Researcher: How does the starting minibinder sit on its target, a STAS domain-containing protein from Streptomyces?

Target: MPDPPSAHDPHEHHGFRGVGSRILHPFHRHTAEVVPHPGHVVVRLSGEITSENADQIGEGLREVLLTRPPILEIDLAWVTYLSCDGCRAVFIALLAARPHGTRVIVTHADSRTRPTLTQLGLTRVLDIYEETGPYHS

Starting design: MDDEDLLEALKNYIRYLIKNMNSGDKKYKEELKQVKKMLSKAIDEKIIVDDEIFEKMKEFLKELEKQ

Structure prediction before any mutation:
């Protein structure tokens, strides 16, 4: 029996069964995660990116941007679907990055994600790559 | 990236939402509300530094509030 919920989760941070995320996010398949990288910040998105998780992902990106990296890379390699509504996460990141002068790039944008980015004109705003970006060293 | 390209991308997103609102799905109306809040925050924080683009963004938001 899956728990808990209910109860549950009676003490939100006691966390064991039913807690899917190591980072306090309840939906691990929609979780942004910071990937270690010298010199800039990489955030890997995974799963389906839609209106249901865009604000959570965008807030995580905004939090990362508080460190004022010279470059934020949004890695889409594990994204299986990106809706136009999901792109709100990208807009949140772009707006948060501008006061700091952070350059936002998108990597691994393939046939599952690039058409949506193009449809919204984000290809004029972001540097978008089908594979690894130029700043991996 | 310049401020005009960012504004145009935001407009494209909003046009997508408006195009889909005719379905009667409350999701699109709520989504448009969230985008209006995002734009208002960007205006209040002066994230767009070009004054002409800033005024265009304010005008666009005003037109959206009529819908």
């Amino acid at each position: 029996m899956p728990d808990p919920p209910s109860a549950h989760d009676p003490h939100e941070h006691h966390g064991f069964r039913g807690v899917g995320s190591r980072i306090l996010h309840p939906f691990h398949r929609h979780t942004a995660e910071v990937v270690p990288h010298p010199g800039h910040v990489v955030v890997r998105l995974s799963g389906e990116i839609t209106s249901e998780n865009a604000d959570q992902i965008g807030e995580g990106l905004r939090e990362v941007l508080l460190t004022r990296p010279p470059i934020l890379e949004i890695d889409l390699a594990w994204v299986t679907y990106l809706s136009c509504d999901g792109c709100r996460a990208v807009f949140i990141a772009l707006l948060a990055a501008r006061p700091h002068g952070t350059r936002v790039i998108v990597t691994h944008a393939d046939s599952r994600t690039r058409p949506t980015l193009t449809q919204l004109g984000l290809t004029r705003v972001l540097d978008i790559y089908e594979e690894t970006g130029p700043y991996h060293s | 990236m310049d401020d005009e390209d960012l504004l145009e991308a935001l407009k494209n997103y909003i046009r997508y939402l408006i195009k889909n609102m005719n379905s009667g799905d409350k999701k699109y109306k709520e989504e448009l509300k969230q985008v209006k809040k995002m734009l208002s925050k960007a205006i209040d924080e002066k994230i767009i530094v070009d004054d002409e683009i800033f005024e265009k963004m304010k005008e666009f938001l005003k037109e959206l509030e009529k819908q």

Modeller: All structures and binding changes here are computed predictions, not laboratory measurements. The binder's first helix lays Ala9, Leu10 and Tyr13 against target Phe91. From the second, Met38 meets target Phe91, Ile92 and Leu95. Around this hydrophobic patch, binder Asp3 and Glu31 form salt bridges with target Arg98 and Arg88, respectively.

Researcher: With that as the reference, what do the binder mutations Leu10 to Tyr and Ile47 to Gln do?

Modeller: Predicted binding is weaker. Tyr10 adds a hydrogen bond to the target's Phe91 backbone, but loop residue Gln47 only grazes target Arg98, where isoleucine rests against Leu95, Arg98 and Pro99. Lost packing may be the cost, though neither mutation is isolated.

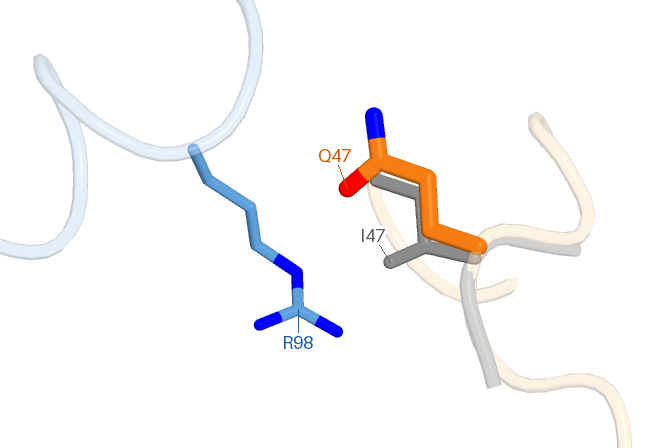
Ile47 to Gln near target Arg98, old binder overlaid on the new pose, with the old side chain gray, the new orange and the target blue. Throughout, dashed lines are the polar contacts of just the one model drawn; the text counts only contacts that most of the models share.

Researcher: And Leu6 to Gly with Tyr13 to Val?

Modeller: This mutant scores far below the reference and has no reliable pose. Originally, Leu6 touches target Leu94, while Tyr13 contacts target Asp85, Phe91 and Leu120. Shrinking both probably strips away packing, and glycine may loosen the first helix.

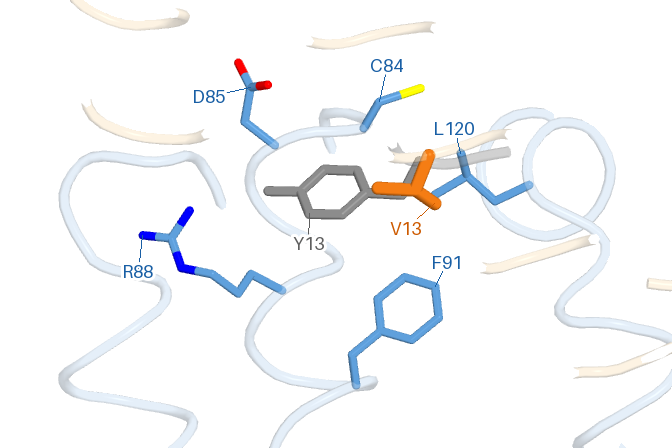
Tyr13 to Val, overlaid on the earlier pose, with target Asp85, Phe91 and Leu120.

Researcher: What about Asn12 to Ala with Tyr13 to Glu?

Modeller: Predicted binding is far weaker, and the binder's placement is uncertain. Asn12 only brushes target Leu120 and Gly121, so the likelier cause is trading an aromatic ring for a negative charge near target Asp85.

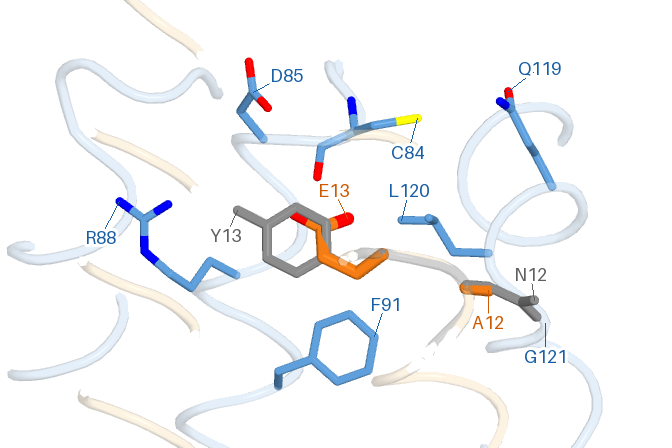
Tyr13 to Glu and Asn12 to Ala, with target Asp85, Phe91, Leu120 and Gly121.

Researcher: Tyr13 to Asp alone?

Modeller: It scores far below the reference, again without a dependable pose. This isolates position 13: a short carboxylate presumably cannot replace tyrosine's packing or its hydrogen bond to the target's Asp85 backbone.

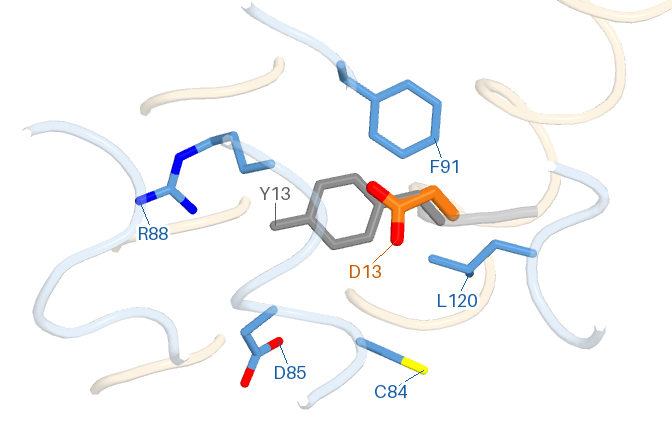
Tyr13 to Asp, overlaid on the earlier pose, with target Asp85, Phe91 and Leu120.

Researcher: How does Ala9 to Trp fare?

Modeller: Predicted binding weakens. Tryptophan keeps target Phe91, reaches Gly121, Leu122 and Val125, and hydrogen-bonds to the Leu120 backbone. However, binder Tyr13 loses Phe91, suggesting that the bulk disrupts a more valuable contact.

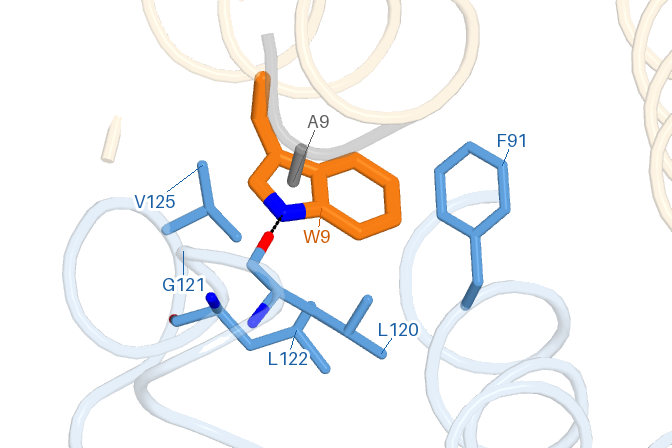
Ala9 to Trp among target Phe91, Leu120, Leu122 and Val125.

Researcher: Suppose Ala9 to Trp comes with Met38 to Arg.

Modeller: The pair also scores below the reference. Arg38 gains a salt bridge with target Asp55 but gives up Leu95, and binder Tyr13 again parts from target Phe91. The new charge pair apparently cannot compensate.

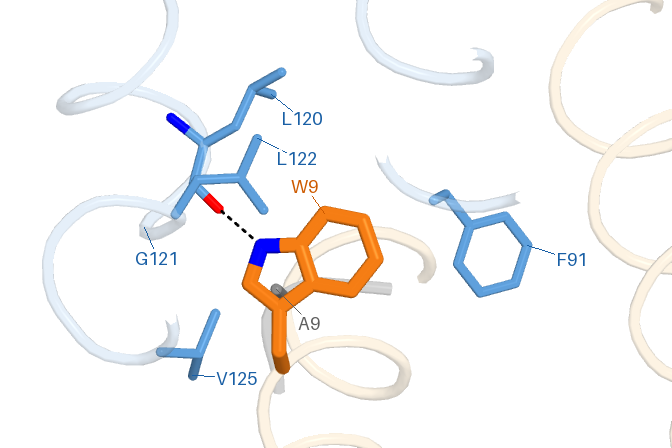
Ala9 to Trp in the double mutant, with target Phe91, Leu120 and Val125.

Researcher: Asp5 to Thr with Val35 to Ile?

Modeller: Predicted binding is about unchanged, so the reference stays. On the first helix, position 5 swaps target Arg124 for Val125. On the second, Ile35 leans on target Arg88, which valine only skims.

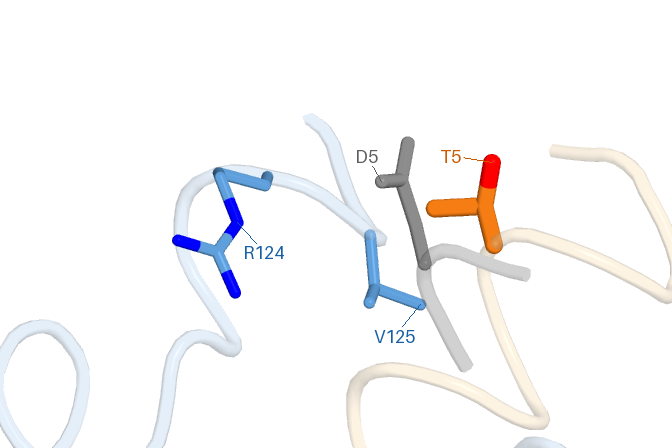
Asp5 to Thr beside target Arg124 and Val125.

Researcher: What happens with Ala9 to Ser and Asn12 to Arg?

Modeller: This mutant scores above the reference and replaces it. Ser9 keeps target Phe91 and hydrogen-bonds to the backbone of Leu120 and Gly121. Arg12 lies more fully against those two than asparagine does and bonds to the target's Gln119 backbone. Binder Asp5 also gains a salt bridge with target Arg124. Satisfying exposed backbone groups plausibly helps, but the credit cannot be divided.

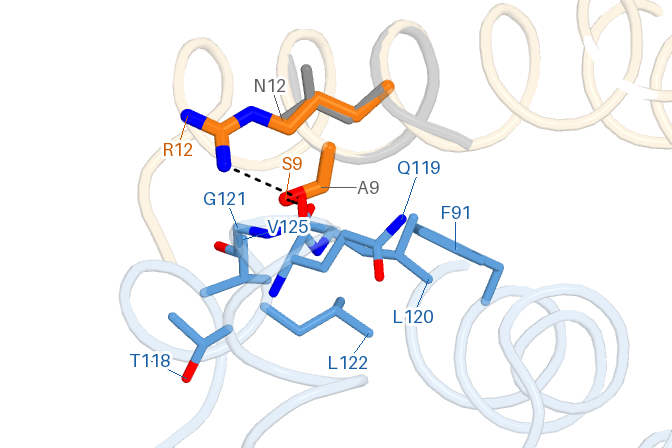
Ala9 to Ser and Asn12 to Arg, with target Phe91, Gln119, Leu120 and Gly121.

Researcher: From there, Val35 to Leu?

Modeller: Predicted binding is weaker. Leucine loses valine's faint touch on target Arg88, and binder Gln34 comes away from that arginine too. This may outweigh contacts gained elsewhere by binder Leu6 and Ile47.

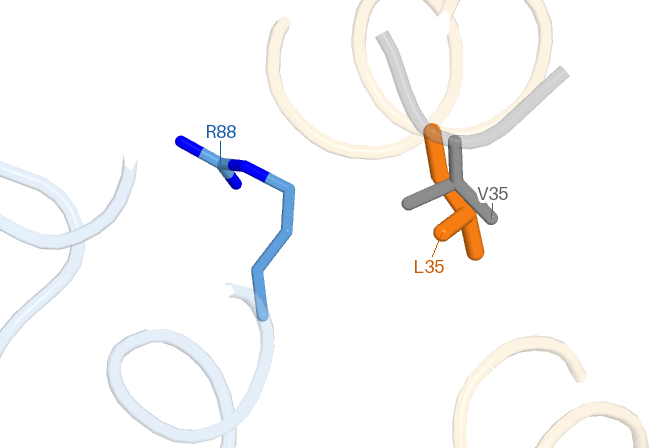
Val35 to Leu near target Arg88.

Researcher: And Tyr16 to Phe, on the first helix?

Modeller: That scores below the reference. The ring still meets target Cys84 but no longer Asp85, and binder Gln34 loses target Arg88. The hydroxyl seems to suit this polar edge.

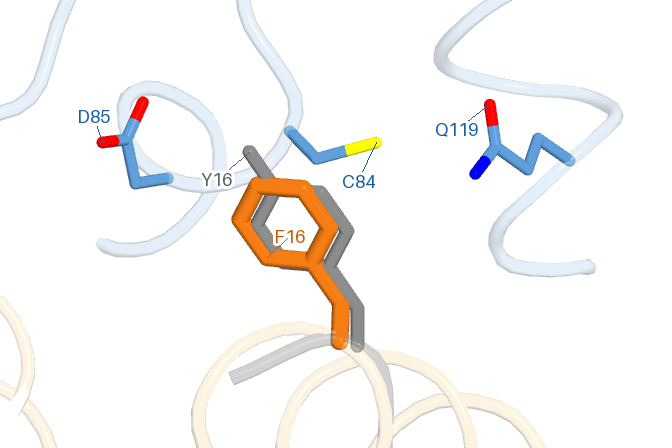
Tyr16 to Phe with target Cys84, Asp85 and Gln119.

Researcher: What about Glu31 to Ser, on the second helix?

Modeller: Predicted binding is stronger, making this the reference. Serine replaces the salt bridge to target Arg88 with hydrogen bonds to Asp85 and Arg88. Binder Tyr13 now bonds to both side chains instead of the Asp85 backbone, although binder Lys27 loses its salt bridge to Asp85. A small neutral residue may fit better beside that acidic group.

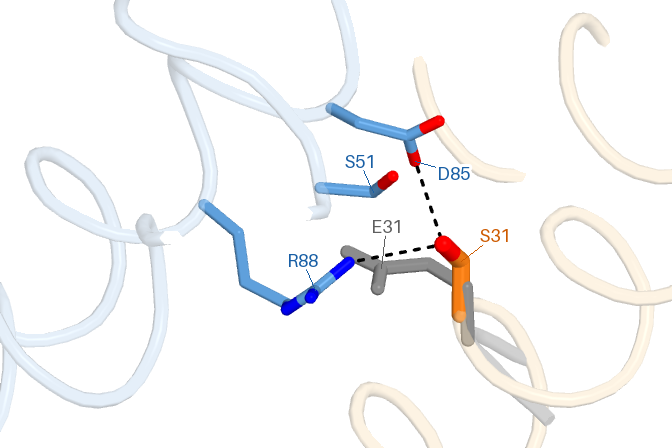
Glu31 to Ser with target Ser51, Asp85 and Arg88.

Researcher: Asp5 to Tyr?

Modeller: It scores level with the reference and is not kept. Ring contact with target Arg124 replaces the salt bridge, suggesting that this charge pair is dispensable.

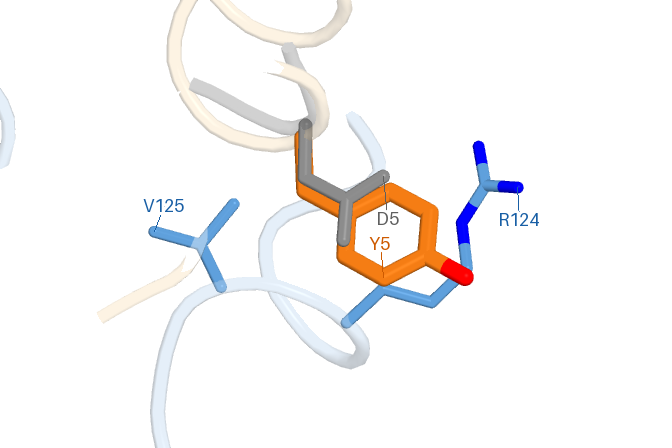
Asp5 to Tyr beside target Arg124 and Val125.

Researcher: Glu8 to Leu?

Modeller: Predicted binding hardly moves, and the reference stands. Neither side chain at this first-helix position makes lasting contact with the target.

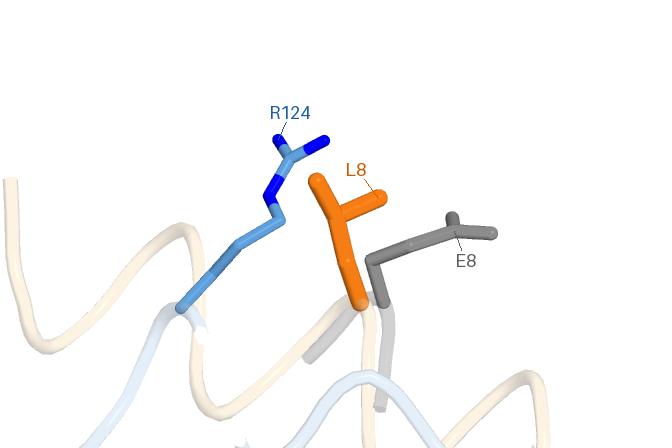
Glu8 to Leu with target Arg124.

Researcher: How about Tyr13 to Gln with Met38 to Glu?

Modeller: The mutant scores far below the reference. Gln13 retains target Phe91 and bonds to the Cys84 backbone, but loses Asp85, Arg88 and Leu120. Glu38 abandons target Phe91 and Leu95, pairing with Arg62 while approaching the like-charged Glu59. Both mutations thin the hydrophobic contact, so either could contribute.

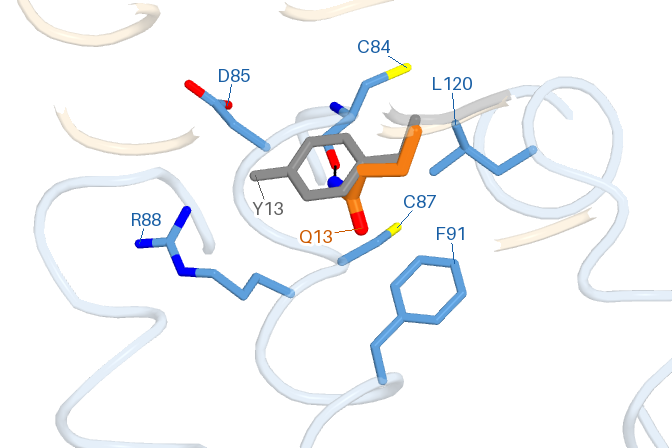
Tyr13 to Gln with target Cys84, Asp85, Arg88 and Phe91.

Researcher: Val35 to Gly with Glu65 to Arg?

Modeller: Predicted binding strengthens, and both mutations enter the reference. Their own contacts do not explain it: position 35 still only skims target Arg88, and position 65, on the binder's third helix, has no stable target contact either way. Elsewhere, binder Met1 and Ile47 gain backbone hydrogen bonds to target Arg98.

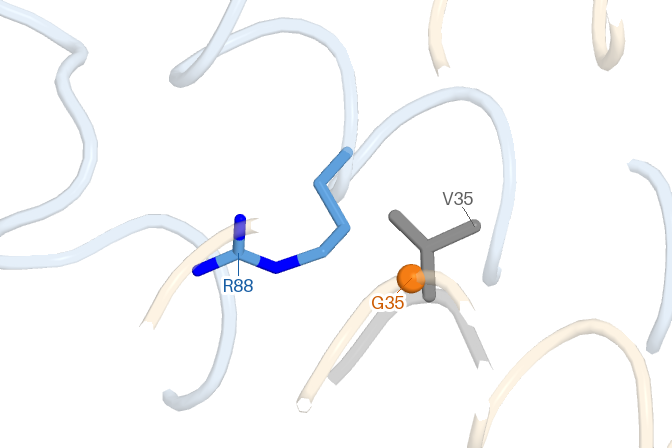
Val35 to Gly near target Arg88.

Researcher: And Leu17 to Ala with Lys41 to Glu?

Modeller: They score about the same as the reference and are set aside. On the second helix, Glu41 turns a like-charge encounter with target Arg62 into a salt bridge, while Ala17 loses a faint touch on target Asp85. Binder Tyr13 and Met38 lose target Leu120 and Ile92, respectively, so gains and losses may cancel.

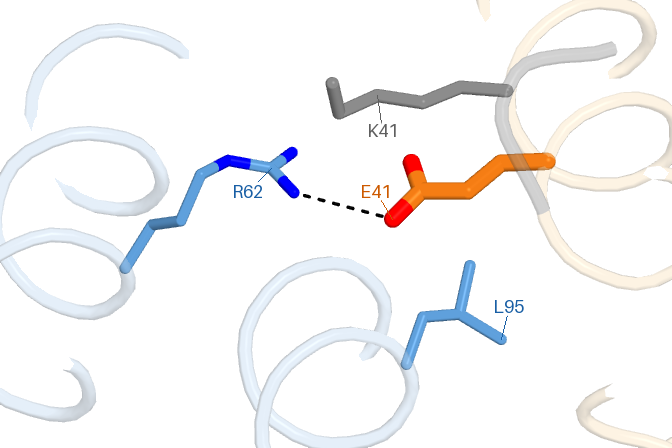
Lys41 to Glu with target Arg62 and Leu95.

Researcher: Gln34 to Ala?

Modeller: Predicted binding is essentially the same, so glutamine stays. Alanine still reaches target Arg88 from the second helix, suggesting that the amide adds little.

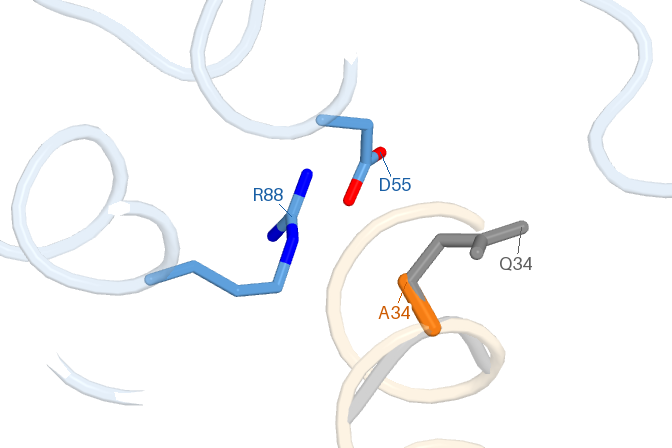
Gln34 to Ala, old binder overlaid on the new pose, with target Asp55 and Arg88.

Researcher: Which design is best overall?

Modeller: The one carrying Ala9 to Ser, Asn12 to Arg, Glu31 to Ser, Val35 to Gly and Glu65 to Arg. It scores far above the start, with a confidently predicted interface.

Final design: MDDEDLLESLKRYIRYLIKNMNSGDKKYKESLKQGKKMLSKAIDEKIIVDDEIFEKMKEFLKELRKQ

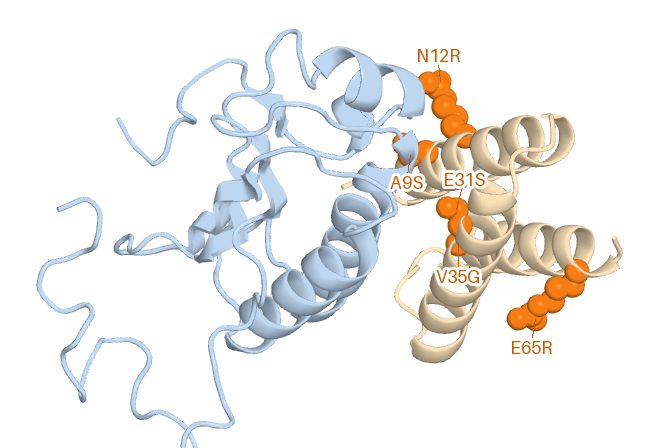
The final complex, target pale blue and binder pale orange, with side chains that differ from the start as orange spheres.

Researcher: So what does this target want from a binder?

Modeller: The predictions favor hydrophobic cover over target Phe91, Ile92 and Leu95, supplied here by binder Leu10, Tyr13, Met38, Ala42 and Ile47. The case is clearest for Tyr13, whose ring packs while its hydroxyl bonds to target Asp85 and Arg88. Nearby, they favor tyrosine at binder position 16 and a small, neutral hydrogen-bonding residue at 31. Serine at 9 with arginine at 12 suits the target backbone from Gln119 to Gly121. Glycine at 35 with arginine at 65 is also favored, for unclear reasons, while binder positions 5, 8 and 34 tolerate the changes tried.

They disfavor replacing Tyr13 with smaller or acidic residues, tryptophan at 9 and leucine at 35. Charge at 38 and a polar residue at 47 also look unfavorable, though each appears only alongside another mutation.